The starting design is a 78-residue minibinder that lays its second helix and the following loop against a helix of its target, the RusA family crossover junction endodeoxyribonuclease from Clostridioides mangenotii.

Target: MKVEFTIPGECVSKDRPRFNNGHARTTDKTRYFEQSIKYLYGKRHYFEGLIIVSIDIYSKKPKNPSYIRPTKKDIDNMVKAVLDGLNGKAFKDDRYICELHASKHYSNDPRVEVTIEDLI

Starting binder: QIQELDFEIDGKTFRVKFPAPKKVAKKAKKLLNKRIKSGEIKTAEQLLGHLLSFLVDEEAPKMKGIDLIKDLSIEFIN

Modelled complex:
Amino acid sequence: MKVEFTIPGECVSKDRPRFNNGHARTTDKTRYFEQSIKYLYGKRHYFEGLIIVSIDIYSKKPKNPSYIRPTKKDIDNMVKAVLDGLNGKAFKDDRYICELHASKHYSNDPRVEVTIEDLI
Amino acid sequence: QIQELDFEIDGKTFRVKFPAPKKVAKKAKKLLNKRIKSGEIKTAEQLLGHLLSFLVDEEAPKMKGIDLIKDLSIEFIN
């Protein structure tokens, strides 16, 4: 079984443990991002075995980028936010992910492309 | 504070209900109609995805105490 879907918009990065002022506002944004993924996934297939996951992240190009690929947000924190949104909705637990691919790119169409596939 | 907006995509009408302040809903209406006109939104799923992205990215601080999971819906009505 294979599921492909697109999350429109800029990917949110999972926050580090807290600063008081920014923490509350950032936590709300991360929480809403994860809720939005759960809602958007909807009635799609629920994976019950070992899975392969690919997450390709497309961010809006800044005016004068220093690099050909995005560097503003750490990819592991972005992946964590996406996986936390899928966790319990697309699969029981991310421990069943046996292969994980992730990439960051610039695009005029900011989005996250997600592919989930059975290992076998 | 459940807002209700109707959107037309390819002659079909979709009704979206979502928890937001009235000012936020007005901004969403403008943005999403623009994206329908440009062809960025062609399906109900894309409409839902772009609405959710807007609520997360630009309006999350204005939406404290709101639960998207409980009150967001989209339906085809015509």

The binder's L48, L52 and V56 cover the target's Y32, F33, S36, Y39 and L40, while its loop wraps around target Y32 and Q35. All structures and binding outcomes here are computed estimates, and none has been measured.

Each candidate is compared with the parent, the best design so far. Edited residues always belong to the binder, and the residues they contact belong to the target.

## Candidate 1

L52H, D57Y and I66W replace a leucine against target S36 and Y39, an aspartate hydrogen-bonded to the E10 backbone, and an isoleucine whose backbone bonds to Y32. For this variant, predicted binding deteriorates sharply. No reliable pose emerges; three bulky rings may crowd the interface.

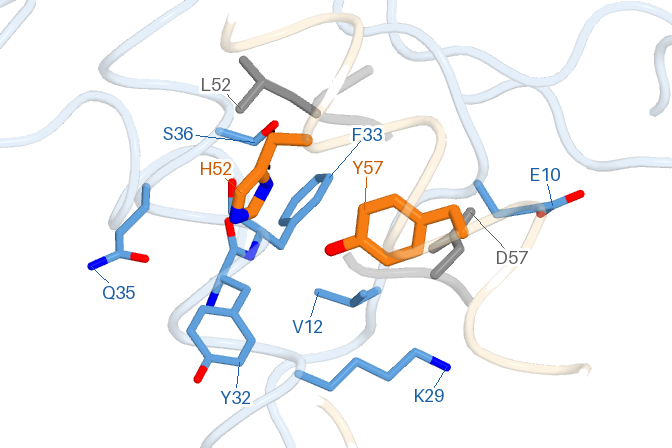
D57Y and L52H near target E10, Y32 and S36, with old side chains gray, new ones orange and target residues blue. Dashes in these pictures mark polar contacts in a single prediction; some don't hold up in repeat predictions, and the text doesn't count them.

## Candidate 2

G49W, P61D and I69T alter a glycine grazing target P8 and L40, a proline against R25, and an isoleucine against Q35. The predicted outcome is a greatly destabilized complex. The binder cannot be placed with confidence, perhaps because tryptophan needs room that glycine never did.

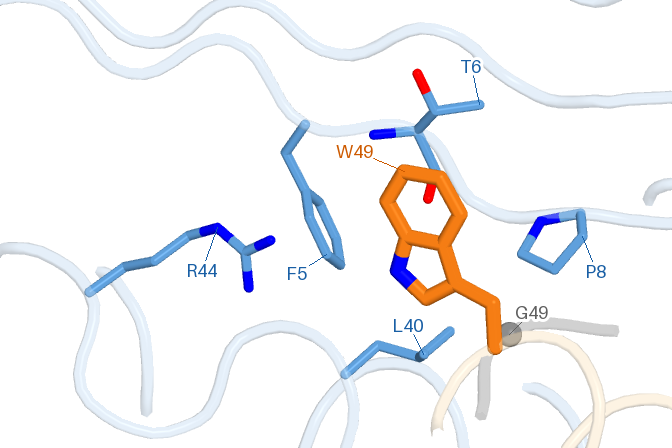
G49W with target F5, P8 and L40.

## Candidate 3

V56S changes the valine resting on target Y32 and F33, and K64W a lysine that only brushes D28 and Y32. In a phrase, the prediction is much worse. The pose is uncertain, but a small polar serine would plausibly cover two aromatic rings poorly.

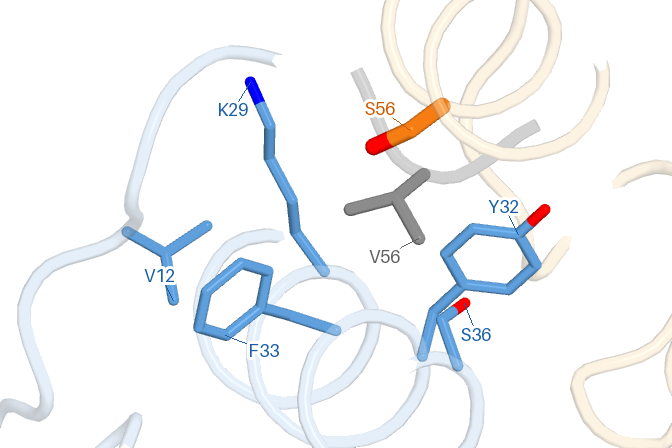
V56S with target Y32 and F33.

## Candidate 4

G49N, D57E and L68R replace the glycine near target P8, the aspartate bonded to E10, and a leucine lying on Y32. The modelled interaction is greatly weakened. With no dependable pose, blame cannot be assigned, although arginine puts charge where there was hydrophobic packing.

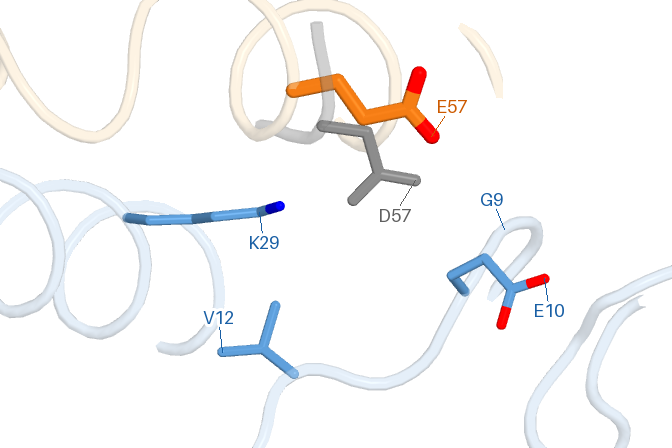
D57E near target E10 and K29, with the variant laid onto the parent's pose.

## Candidate 5

E45Q removes the charge paired with target R44, K64Q changes the lysine skirting D28 and Y32, and L72I alters a residue that packs against Y39 and bonds to it through its backbone. Modelling suggests that the binder loses affinity. Q45 only grazes Y39 and G42, while Q64 and I72 hold no lasting contact. Losing both the salt bridge and this grip on Y39 may explain it.

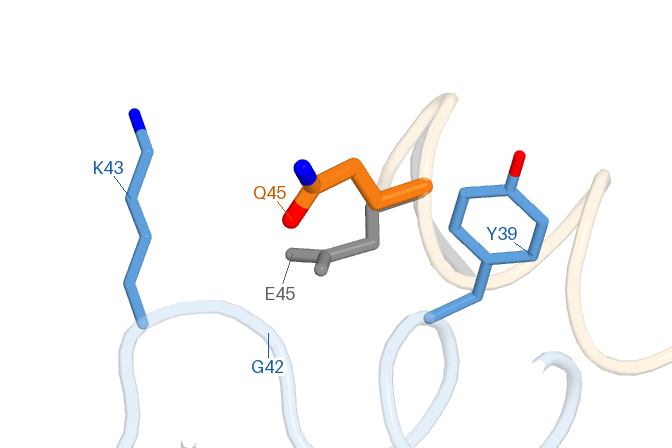
E45Q near target Y39, G42 and K43, with the old binder laid onto the new pose.

## Candidate 6

V56A shortens the valine on target Y32 and F33, and M63H changes a residue whose backbone bonds to Y32. Binding probably deteriorates a great deal in this prediction. No convincing pose is found. As with serine, a smaller residue 56 may leave the aromatic patch underfilled.

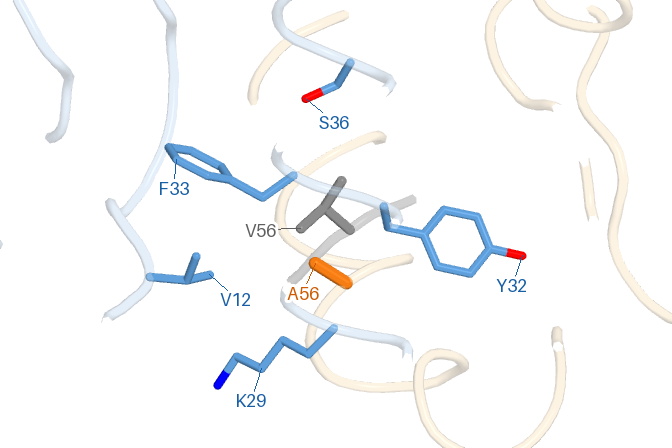
V56A with target Y32 and F33.

## Candidate 7

E45A deletes the salt bridge to target R44, and L68F puts a ring in place of the leucine on Y32. The computed outcome is a less stable complex. The pose is too uncertain to separate the edits, though alanine offers little to replace the lost charge pair.

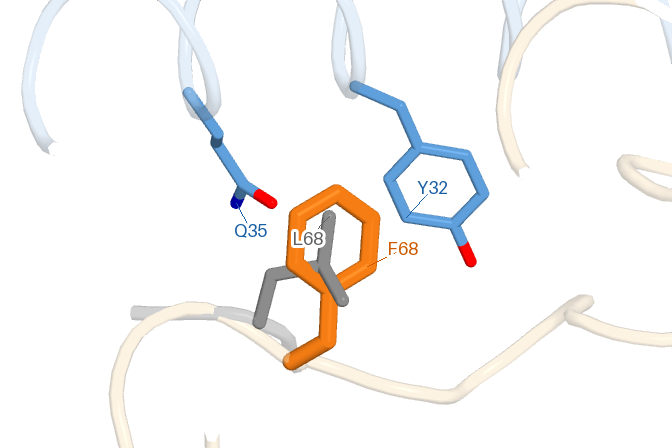
L68F with target Y32 and Q35.

## Candidate 8

L48I reshapes the leucine on target Y39 and L40, and I69E gives a charge to the position against Q35. In a word, the prediction is better. I48 keeps Y39, and binder L52 picks up L40. E69 packs along K38 and forms a salt bridge with K89, so an acid appears to suit this lysine-bearing edge. Some hydrogen bonds elsewhere disappear, but both edits enter the new parent.

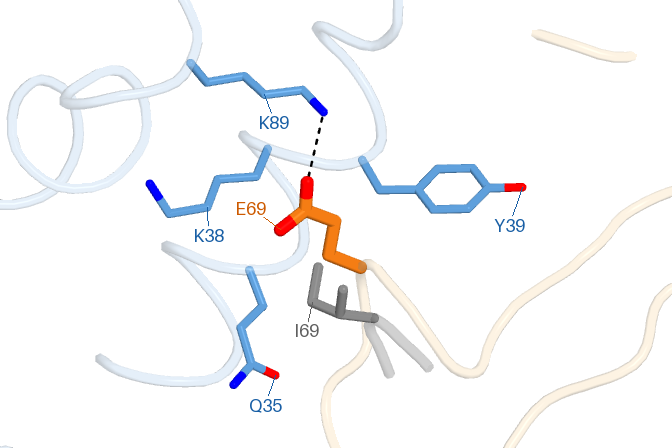
I69E with target K38, Y39 and K89.

## Candidate 9

P61M and K62E change two loop residues whose backbones now bond to target Y32, the proline also packing on it. The predicted interaction is weakened. M61 keeps only the packing and E62 keeps its bond, while binder L68 slips off Y32. Proline's rigidity may have helped position the loop.

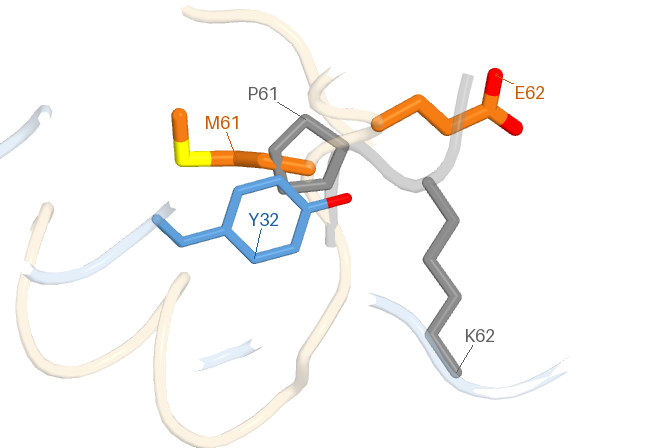
P61M and K62E with target Y32.

## Candidate 10

P61E and K62N replace the same pair at target Y32. Modelling suggests a loss of affinity. Neither new residue stays in contact, although binder M63 takes over at Y32. This again fits a loop that benefits from proline, without isolating that edit.

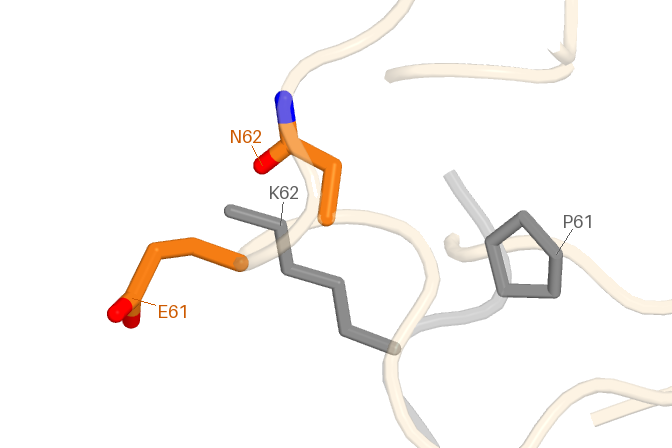
P61E and K62N, with the old binder laid onto the new pose and no target residue close enough to draw.

## Candidate 11

I66T alters a residue lightly touching target R31, Y32 and Q35, and L68E one that packs on Y32 and bonds to Q35 through its backbone. Predicted binding deteriorates. Both positions disengage, the binder shifts, and its salt bridge to R44 is lost. Polar side chains probably cover Y32 less well.

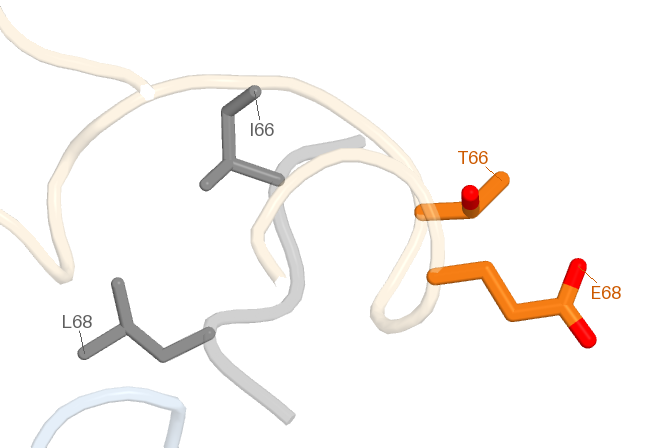
L68E and I66T, with the old binder laid onto the new pose and no target residue near enough to show.

## Candidate 12

E45Y replaces the glutamate paired with target R44, and L68F the leucine at Y32 and Q35. The predicted outcome is a greatly stabilized complex. Y45 hydrogen-bonds to the T6 backbone and packs on L40. F68 spreads across Y32, Q35 and S36, keeping its backbone bond, and binder I66 settles onto Y32. The rings seem to anchor opposite ends of the interface, and both are carried forward. L68F fared differently beside E45A in an earlier parent, so context matters.

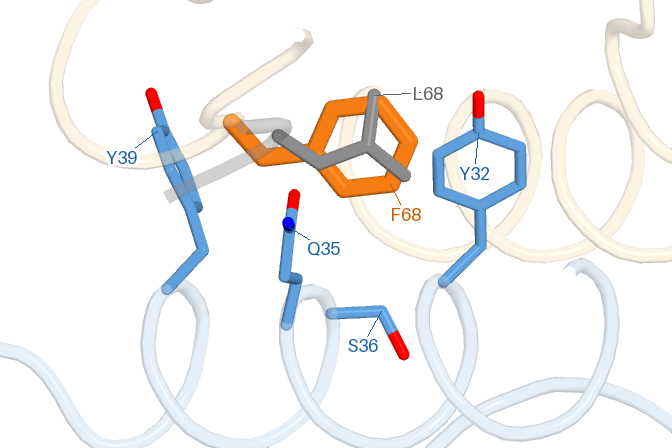
L68F with target Y32, Q35 and S36.

## Candidate 13

A20G and L55I change residues with no lasting target contact, and L72I the leucine on target Y39. Summed up in a word, the prediction is worse. I72 keeps both the packing and the backbone bond, and the other two remain out of contact. The contacts do not explain the loss.

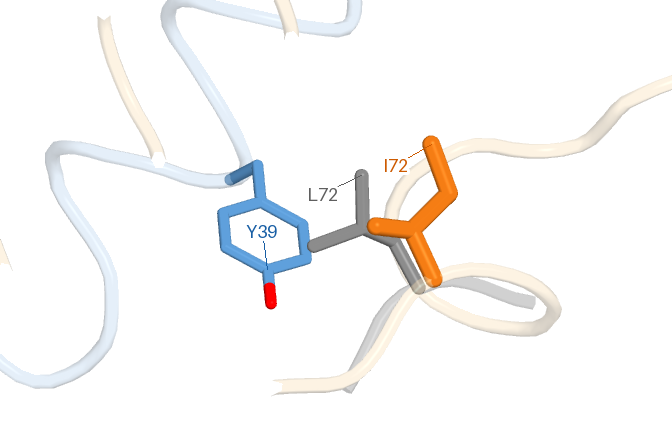
L72I with target Y39.

## Candidate 14

Y45Q removes the ring at target T6 and L40, and I66V trims a residue that packs on Y32 and bonds to Q35 through its backbone. The modelled interaction is much weaker. V66 preserves both contacts, whereas Q45 merely brushes R44, which makes the missing tyrosine the likelier cause.

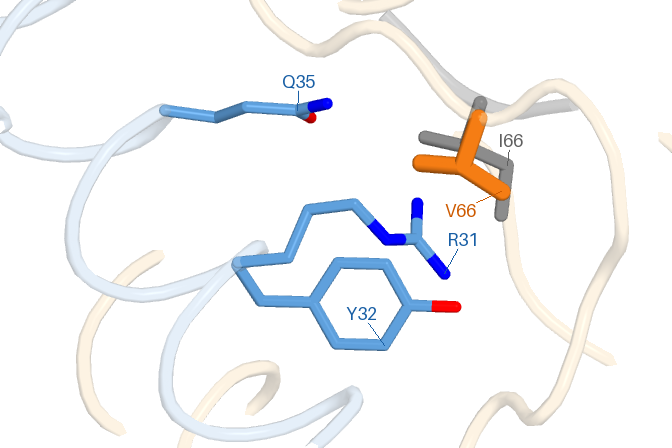
I66V with target R31, Y32 and Q35.

## Candidate 15

L52R replaces the leucine on target S36, Y39 and L40, and F68G the ring on Y32, Q35 and S36. Modelling suggests a large loss of affinity. No trustworthy pose remains, plausibly because one edit buries a charge and the other strips away packing.

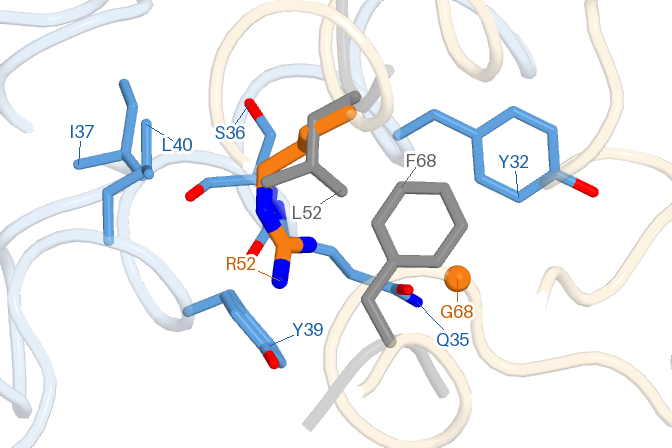
L52R and F68G near target Y32, S36, Y39 and L40, with the variant laid onto the parent's pose.

## Candidate 16

D57G removes an aspartate that now just reaches target K29, and I66T changes the isoleucine at Y32 and Q35. Binding is expected to deteriorate. G57 has no steady contact and T66 only skims its partners. Threonine may be too polar here, and glycine may loosen the binder's helix.

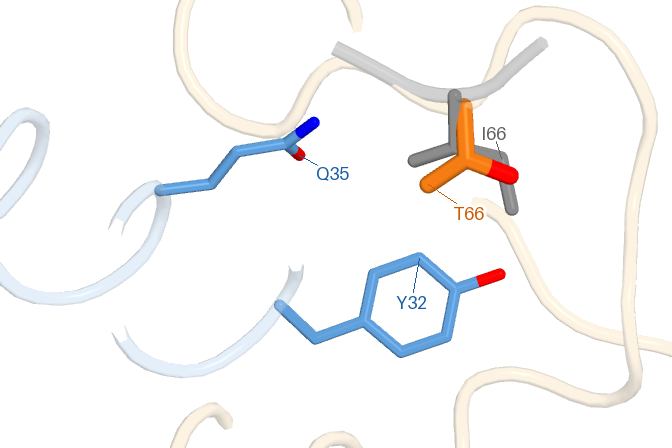
I66T with target Y32 and Q35.

## Candidate 17

Y45N replaces the tyrosine at target T6 and L40, and V56Y the valine among target K29, Y32 and F33. The computed outcome is a severely destabilized complex, without a credible pose. Asparagine probably cannot replace the ring's packing, while tyrosine may overfill a site that seems to favor valine's size.

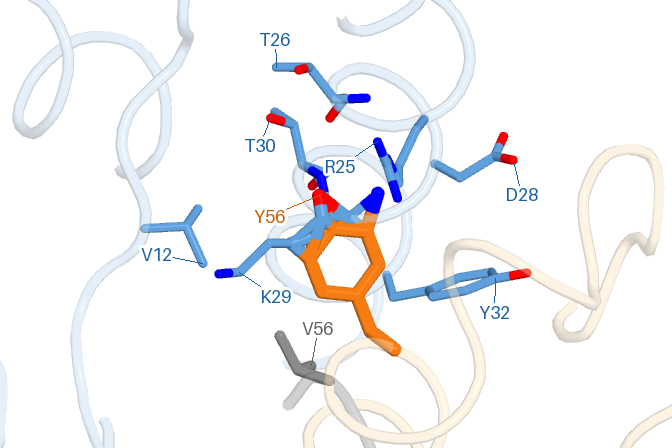
V56Y with target V12, K29 and Y32.

## Candidate 18

K29I, in the binder's first helix, and F76P, in its third strand, change residues without stable target contacts; L72I again alters the leucine on target Y39. In a word, the prediction is better. I72 retains its contacts, I29 and P76 add none, and binder I66 loses its bond to Q35. The contacts do not account for the gain, and L72I also appeared in two weaker predictions. All three edits are kept.

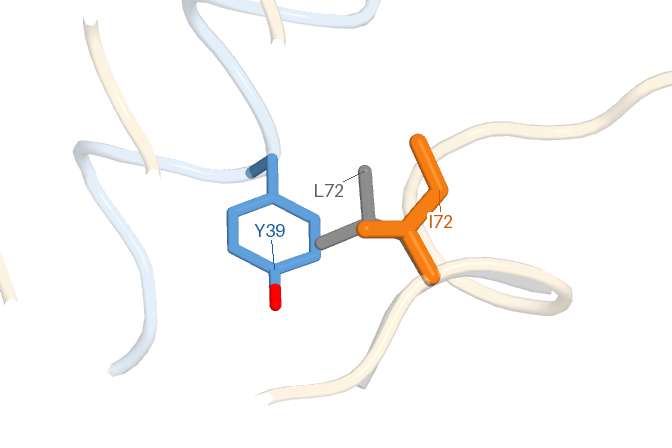
L72I beside target Y39.

## What the target wants

Candidate 18 is the best design overall, predicted to bind far better than the start, with a confidently modelled interface. It carries K29I, E45Y, L48I, L68F, I69E, L72I and F76P.

Final binder: QIQELDFEIDGKTFRVKFPAPKKVAKKAIKLLNKRIKSGEIKTAYQLIGHLLSFLVDEEAPKMKGIDFEKDISIEPIN

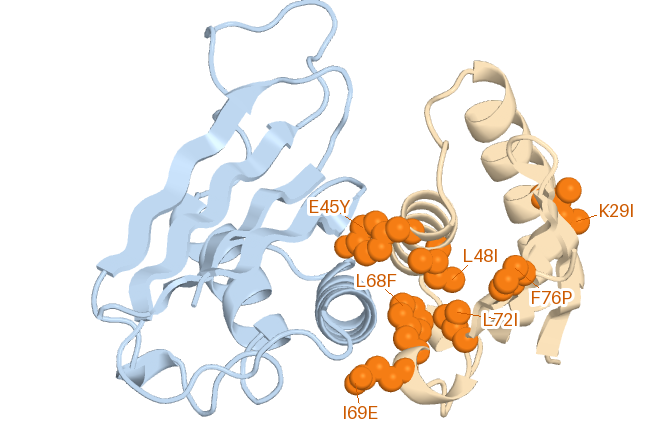
The final complex, with the target pale blue, the binder pale orange and side chains that differ from the start as orange spheres.

The predictions favor hydrophobic coverage of the target helix from Y32 to L40. Binder I48, L52 and I72 supply aliphatic packing around target Y39, compact V56 meets Y32 and F33, and F68, supported by I66, covers Y32 from the loop. At the edges, they favor tyrosine at binder position 45, reaching target T6 and L40, and glutamate at 69, beside target K38 and K89.

Because every candidate combines edits, the warnings are inferences. The predictions disfavor polar or charged residues at binder positions 52, 66 and 68, shrinking or enlarging V56, adding bulk at G49, replacing P61, and exchanging Y45 for a smaller polar side chain.